Scientist: The target is a DUF5666 domain-containing protein from Nitrospirota, and the binder is a nanobody, each numbered sequentially rather than by an antibody scheme.

Target: MVSRLLLLTCFLISTTASAQDGGRHVLGTVTAIDEKHIEVRTPKGAAVSVKLTKQARFKDKDNPRSTEPPAVGDRVIIEATKENKILIAREVHYSSAAKKALLAAP

Starting design: QVQLQESGGGLVQAGGSLTLSCAVSGLTSSIIANGWFRQAPGKEREFVAAIFKILGLTYYTDSVKGRFTISRDNAKNTVFLQMNSLKPEDTAVYYCAAERKGDVFNPGNPNDYQYWGQGTQVTVSS

Structure prediction before any mutation:
């Protein structure tokens, strides 16, 4: 871990622009979820915890009117903000049909 | 490790359409997202559109919503930008970008993409 972020402090400008263009996203597979946190394993294999608040929205690609959260094992894309080094979910995208298709035998 | 090659740019009249293609090769299995950016003379490179490989989630800058469509053909490892109802202000060099495995990623931030094509010129005449 290098101090390159400190050398880029003059460009916190880019962090303000990032919120306008879809924002920060965390990708992974759900390993745990409760009312306060969703934990994922990322493509690099890291464990990442994202805080859930009442403002978090759950978006099932296959059931757009649902507000149900994803289950353990679901692949997710989490739109998040970062405050004081803590990731806070705004939207969690997943697909319930992809999970069902994987479990269903043809 | 990942190579990108744009094609499909050119000169078109306002109101016209173009399809840009981006052939992606190399270690493509680890790509998480693809994006299109553009840069007009004297301006900073700006976000146009992005697509995530999983879920097919897409994002667009406001000025192109409803006119541009990003898509991906996973079998061909090719990303497309369909540009309809083109305007002179769409004139720019268009760059294809890709990002591999990342824990946190902002699809609209060019600094979050590690791999870039050489660009293709799109010129929209009035």
């Amino acid at each position: 871990m290098v101090s390159r972020l400190l050398l880029l402090t003059c460009f916190l400008i880019s962090t303000t622009a990032s919120a306008q263009d879809g924002g920060r996203h965390v990708l992974g597979t759900v390993t745990a979820i409760d009312e306060k946190h969703i934990e994922v394993r990322t493509p690099k294999g890291a464990a990442v915890s994202v805080k859930l608040t009442k403002q978090a929205r759950f978006k099932d690609k296959d059931n757009p009117r649902s507000t149900e959260p994803p289950a353990v094992g679901d692949r997710v894309i989490i739109e998040a903000t970062k405050e004081n080094k803590i990731l806070i979910a705004r939207e969690v995208h997943y697909s319930s049909a992809a999970k069902k298709a994987l479990l269903a035998a043809p | 490790q990942v190579q990108l090659q744009e094609s499909g740019g050119g000169l078109v009249q306002a109101g016209g359409s173009l399809t840009l293609s981006c052939a992606v090769s190399g270690l493509t299995s680890s790509i998480i997202a693809n994006g299109w950016f553009r840069q007009a003379p004297g301006k900073e490179r700006e976000f146009v559109a992005a697509i995530f490989k999983i879920l097919g989630l897409t994002y667009y800058t406001d000025s192109v919503k409803g006119r541009f469509t990003i898509s991906r053909d996973n079998a061909k490892n090719t990303v497309f930008l369909q540009m309809n109802s083109l305007k002179p202000e769409d004139t720019a060099v268009y760059y294809c970008a890709a990002e591999r495995k990342g824990d946190v990623f902002n699809p609209g931030n060019p600094n979050d993409y590690q791999y870039w094509g050489q660009g293709t010129q799109v010129t929209v005449s009035s």

How does the nanobody sit?

Colleague: All structures and binding effects here are computed, not measured. The binder's CDR2 covers target strand residues H25, L27, I77 and H93. CDR3 runs along the target's G23 to H25, pairing backbones with H25, and reaches T42, P43 and K44. In CDR1, I32 touches target L27.

Scientist: Take L55R with D103Y. Binder L55 nestles against target I77, H93, Y94 and S95, with a backbone hydrogen bond to K61. Binder D103 hydrogen-bonds to T42 and touches K44.

Colleague: Predicted binding is greatly reduced, with no reliable pose. Arginine may be a poor substitute for leucine beside target K61, but the edits can't be separated.

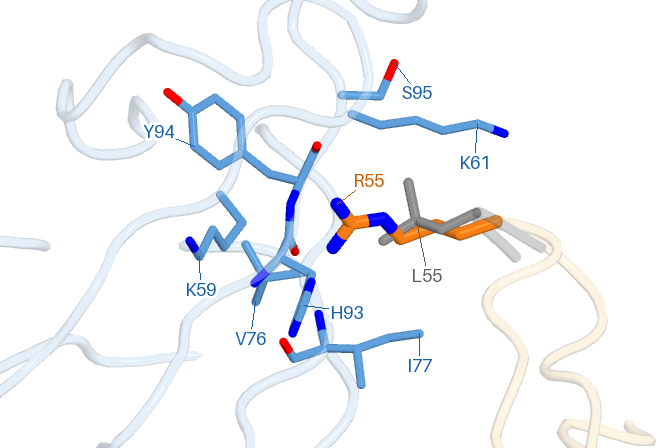
L55R laid onto the earlier pose near target K61, I77 and H93, with old side chains gray, new ones orange and target residues blue. The close-ups each come from a single predicted structure, whose polar contacts are dashed; only those that persist from model to model count as bonds in the text.

Scientist: What about K101N, D103E and N106D? The original residues touch target P43, T42 and K44, and G23, respectively.

Colleague: That design is predicted to bind far worse. Its placement is uncertain, so contacts offer no explanation.

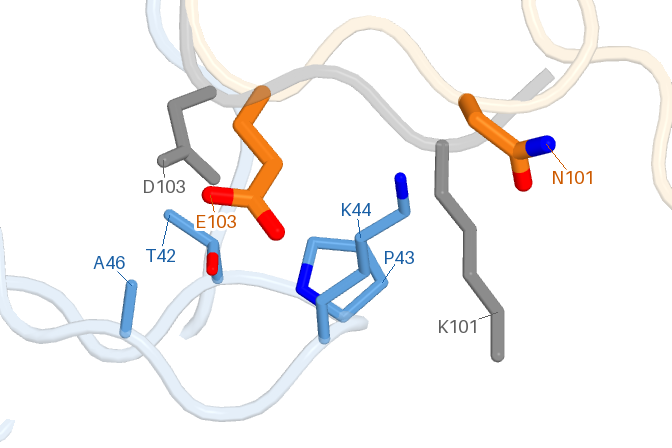
D103E and K101N near target T42, P43 and K44.

Scientist: And K53V, L55A and D103E? Binder K53 has no lasting contact, while L55 lies against the target's H93 to S95 and D103 bonds to T42.

Colleague: It underperforms badly in silico and finds no clear position. Alanine would cover less surface, and glutamate might overshoot target T42.

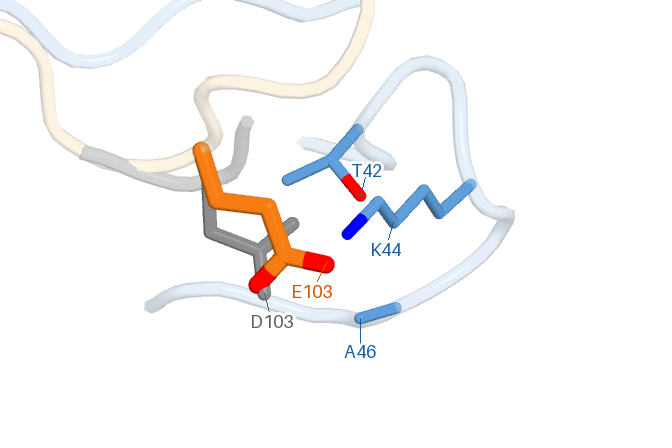
D103E near target T42, K44 and A46.

Scientist: Suppose L55R comes with G108R. Binder L55 adjoins target I77 and H93, and G108 forms a backbone hydrogen bond with target D21.

Colleague: Predicted binding falls sharply, and no dependable complex emerges. Added positive charge near target K61 is again a suspect.

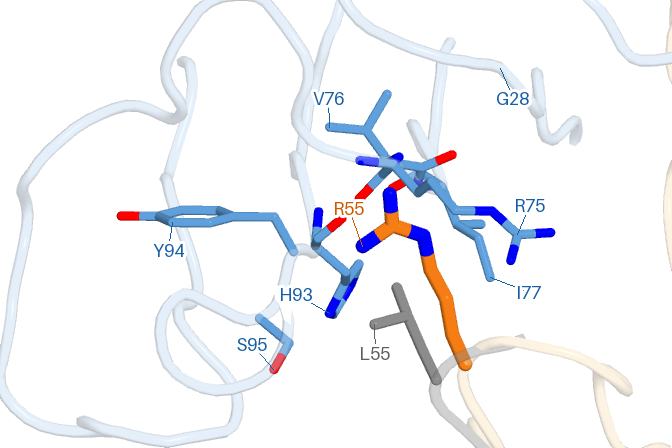
L55R laid onto the earlier pose near target I77, H93 and Y94.

Scientist: How about I54V, K101L and P107F? Binder I54 rests against target R75 and I77, K101 against P43, and P107 against H25.

Colleague: It is predicted to bind more weakly, without a settled pose. Valine offers less surface and losing proline could loosen CDR3, though both explanations are guesses.

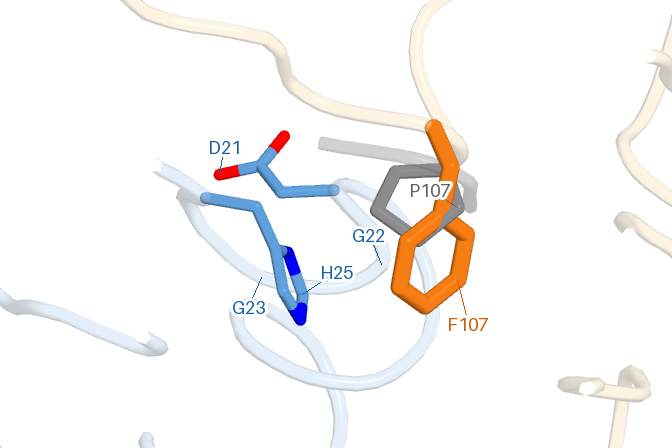
P107F near target G22, G23 and H25.

Scientist: Consider V104I, P107Y and G108H, whose original residues meet target R24, H25 and D21, respectively.

Colleague: Predicted binding is reduced, and the pose is unresolved. Three enlargements together may crowd CDR3 against the target.

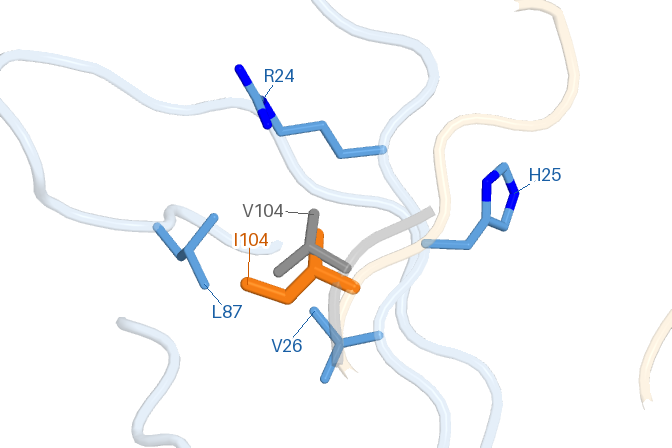
V104I near target R24, H25 and V26.

Scientist: What of N106M with G108E? Binder N106 touches target G23, and G108 has its backbone bond to D21.

Colleague: This underperforms the current lead in silico. M106 lies against target R24 instead, while E108 loses the D21 bond and only grazes G23. Glutamate may be unwelcome near the acidic D21.

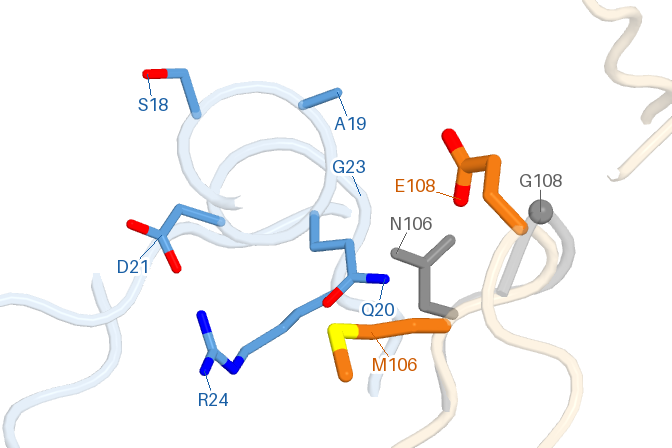
N106M and G108E near target D21, G23 and R24.

Scientist: And F52M with F105P? Binder F52 spans target H25, L27 and I77, and F105 pairs its backbone with H25.

Colleague: The design is predicted to bind far more weakly, with no trustworthy pose. Proline lacks a backbone NH and could disrupt the pairing, while methionine gives up a flat aromatic face.

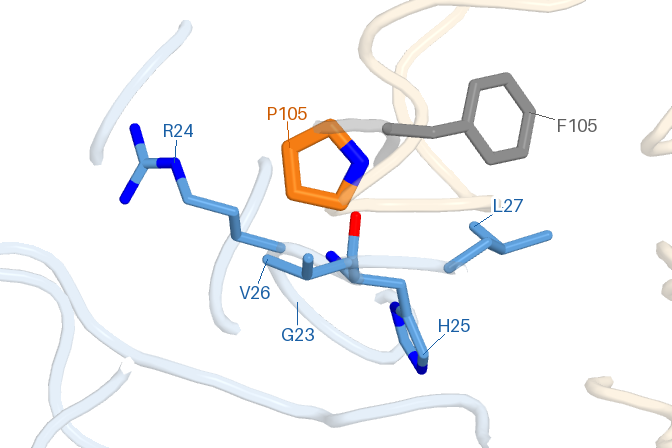
F105P laid onto the earlier pose near target R24, H25 and V26.

Scientist: Now Y59L and G108L. Binder Y59 touches and hydrogen-bonds to target H25, and G108 bonds to D21.

Colleague: Predicted binding is essentially unchanged, so the starting design remains the current lead. L59 just brushes target H25, L108 has no persistent contact, and binder V104 gains contact with V26. Neither lost hydrogen bond appears essential.

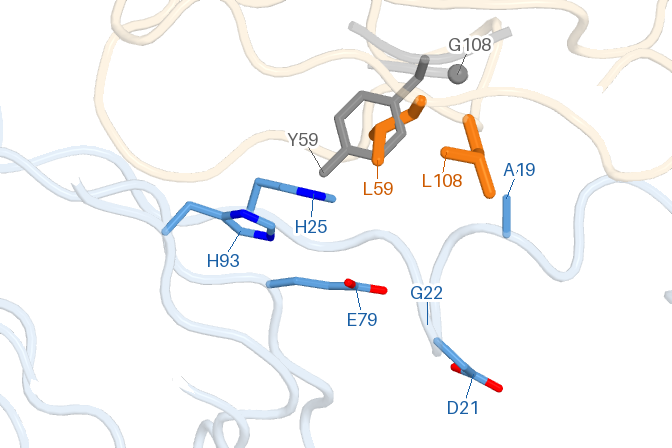
Y59L and G108L near target D21, H25 and E79.

Scientist: What about F52L, I54E and G102D? Binder F52 covers target H25, L27 and I77, I54 meets R75 and I77, and G102 skims P43.

Colleague: It is predicted to bind much worse and has no definite pose. Glutamate might seem to suit target R75, but any attraction apparently fails to offset the other changes, including the lost ring at 52.

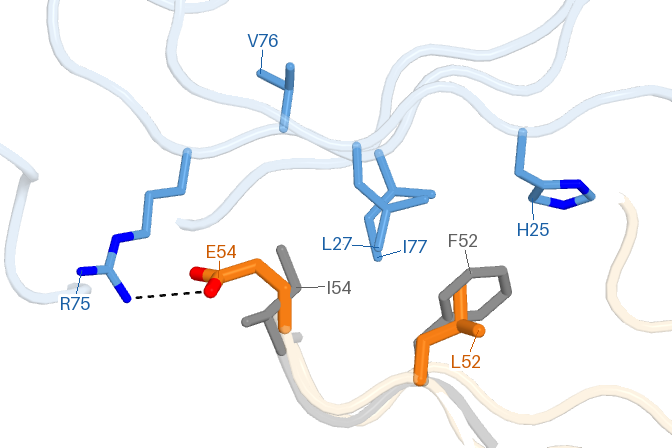
F52L and I54E near target H25, L27, R75 and I77.

Scientist: Take I54R with K101E. Binder I54 contacts target R75 and I77, and K101 contacts P43.

Colleague: This outperforms the starting design in silico and becomes the current lead. R54 lies against target R75 despite their like charges, E101 lightly touches K44, and binder F52 loses L27. The contacts don't explain the gain well, though an acid at 101 plausibly suits target K44 better than lysine does.

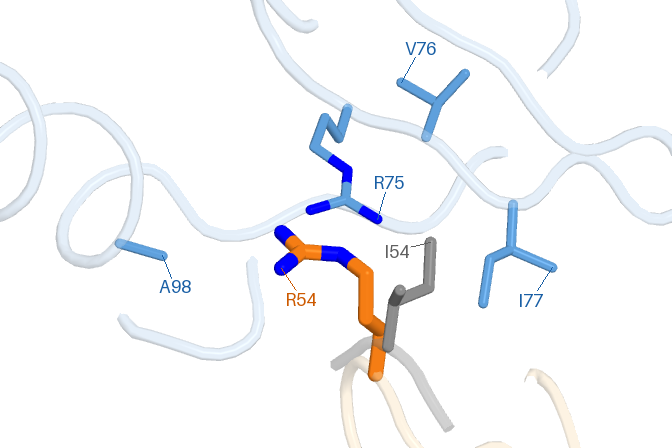
I54R near target R75, V76 and I77.

Scientist: From there, what do L55D and P107H do? Binder L55 still adjoins target I77 and H93 to S95, and P107 touches G22 and H25.

Colleague: Predicted binding drops steeply, leaving no credible pose. Leucine's nonpolar bulk or proline's rigidity may be missed, perhaps both.

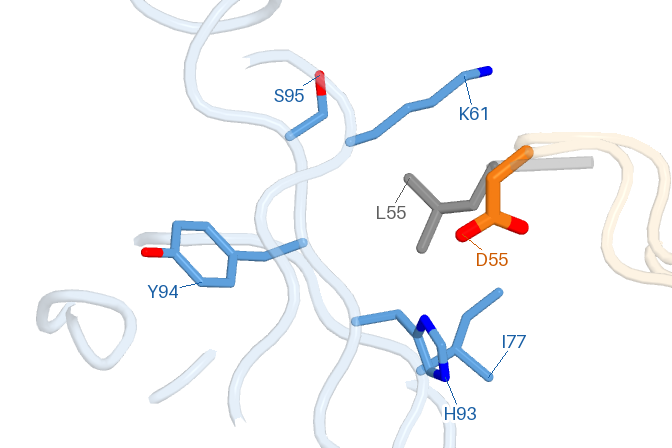
L55D near target K61, I77 and H93.

Scientist: And F52Y with R54F? Binder F52 now touches target H25 and I77, while R54 sits beside R75.

Colleague: It is predicted to bind more tightly and takes over as the current lead. Y52 hydrogen-bonds to target H25 and regains L27, and F54 spreads across R75, V76 and I77. Binder Y59 switches its hydrogen bond from H25 to E79, and L55 loses I77. The added hydroxyl, broader coverage and relief of charge repulsion could all contribute.

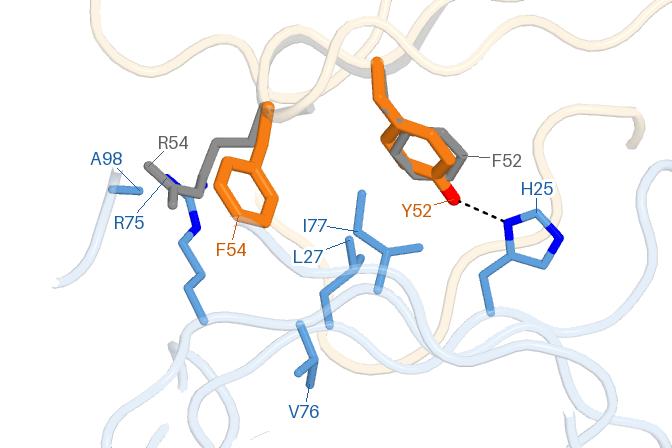
F52Y and R54F near target H25, L27, R75 and I77.

Scientist: How about L55A, D103E and G108D? Binder L55 meets target K61 and H93 to S95. D103 hydrogen-bonds to T42 and the backbones of L27 and K44, while G108 has no stable contact.

Colleague: It underperforms heavily in silico, with no convincing placement. L55A and D103E again appear together, so neither can be blamed alone.

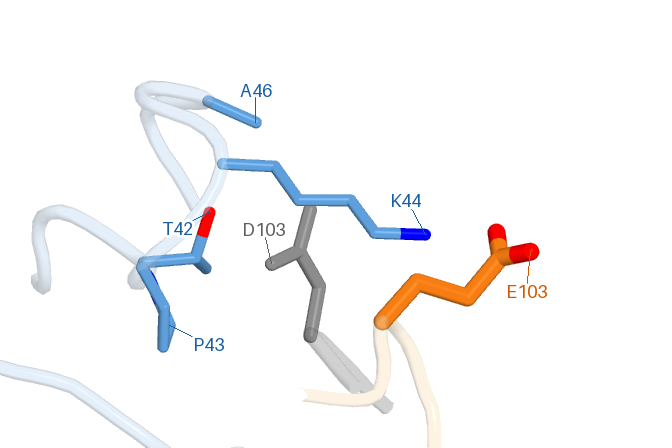
D103E laid onto the earlier pose near target T42, P43 and K44.

Scientist: Consider G56K and L57E. Binder G56 hardly reaches target K61, and L57 rests against I77 and H93.

Colleague: Predicted binding is reduced. K56 makes no consistent contact, while E57 keeps leucine's neighbors and forms a salt bridge with target K61. That may not repay putting a charge against I77, or losing a flexible glycine.

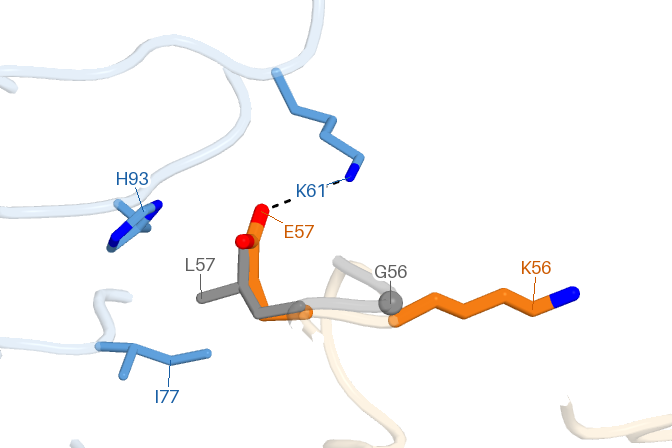
L57E and G56K near target K61, I77 and H93.

Scientist: What about F54V with F105G? Binder F54 covers target R75, V76 and I77, and F105 pairs with H25's backbone.

Colleague: It is predicted to bind far worse. V54 reaches only target R75, and binder L55 trades side-chain contact with K61 for I77. G105 keeps the backbone bond, so lost coverage at 54 or a floppier CDR3 seems more likely.

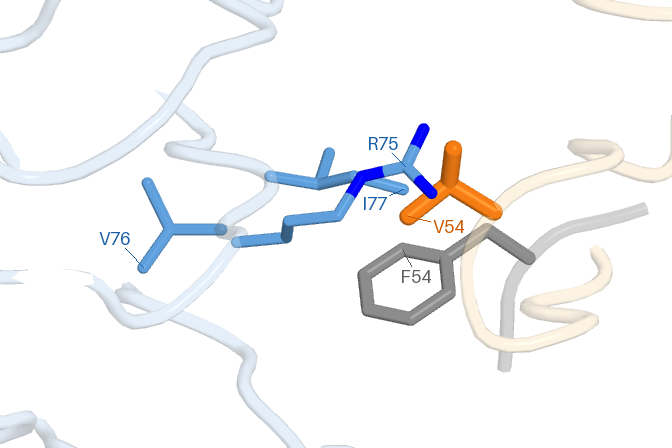
F54V near target R75, V76 and I77.

Scientist: Take Y59L, G102R and D103Y. Binder Y59 touches target H25 and bonds to E79, G102 grazes L27 and P43, and D103 bonds to L27, T42 and K44.

Colleague: Predicted binding is improved, making this the current lead. L59 retains target H25, and R102 finds no regular partner. Y103 keeps the backbone bond to L27 and lies across L27, T42, P43 and K44. Binder E101 gains a salt bridge and a backbone hydrogen bond with K44. These contacts may outweigh the lost bonds, and they suggest D103Y was not what sank its earlier pairing with L55R.

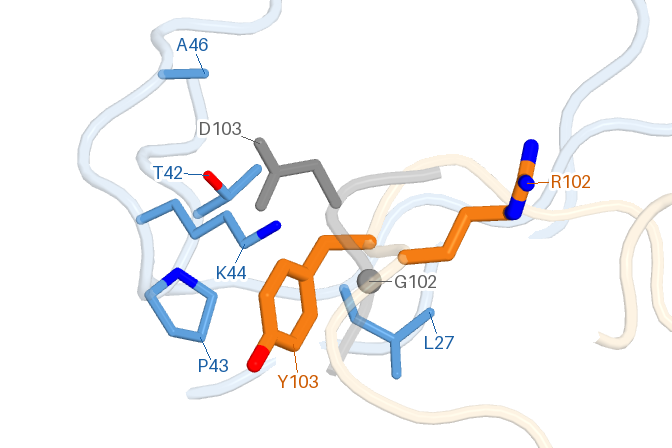
D103Y and G102R near target L27, T42, P43 and K44.

Scientist: And F54Y with Y103D? Binder F54 covers target R75 to I77, and Y103 covers L27 and T42 to K44.

Colleague: Predicted binding is about the same, so the current lead stays. Y54 adds a hydrogen bond to target R75's backbone, and D103 restores its bonds to T42 and K44. Binder I32 loses L27, and E101 gains P43 but loses some contact with K44. The substitutions may be equivalent, or their effects may cancel.

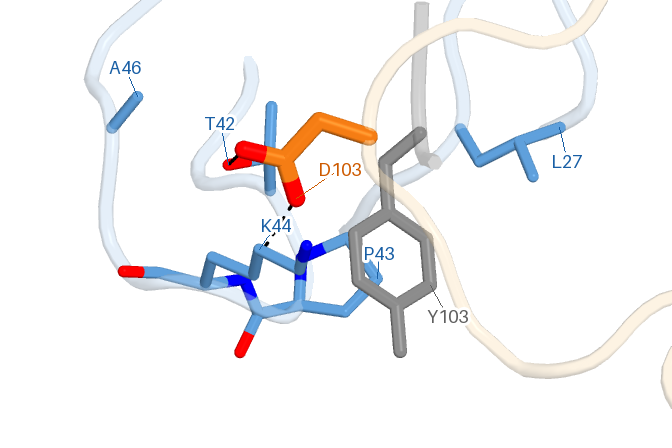
Y103D near target L27, T42, P43 and K44.

Scientist: Which design comes out best overall?

Colleague: The one carrying F52Y, I54F, Y59L, K101E, G102R and D103Y. It is predicted to bind far better than the starting design, with a confidently modelled interface.

Final design: QVQLQESGGGLVQAGGSLTLSCAVSGLTSSIIANGWFRQAPGKEREFVAAIYKFLGLTLYTDSVKGRFTISRDNAKNTVFLQMNSLKPEDTAVYYCAAERERYVFNPGNPNDYQYWGQGTQVTVSS

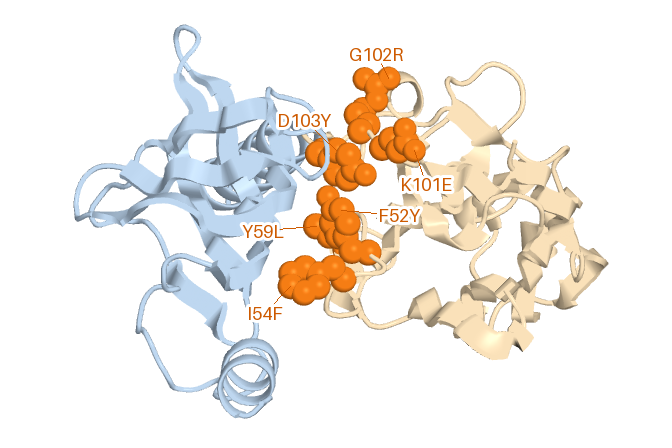
The whole final complex, with the target pale blue, the binder pale orange and side chains that differ from the start as orange spheres.

Scientist: So what does this target want from a binder?

Colleague: In CDR2, the predictions favor tyrosine at 52 against target H25, L27 and I77, and an aromatic ring at 54 over R75 to I77. They favor keeping leucines at 55 and 57 around target H93, while 59 accepts leucine or tyrosine.

In CDR3, they favor glutamate at 101 beside target K44, tyrosine or aspartate at 103 by T42, and proline at 107 against H25. The backbones of binder 103 and 105 should stay paired with target L27 and H25.

Designs that replace L55 or P107, remove the ring at 52 or 105, or put valine at 54 or glutamate at 103 all fare worse in the predictions. Those edits always come with others, so each is a caution rather than an isolated effect.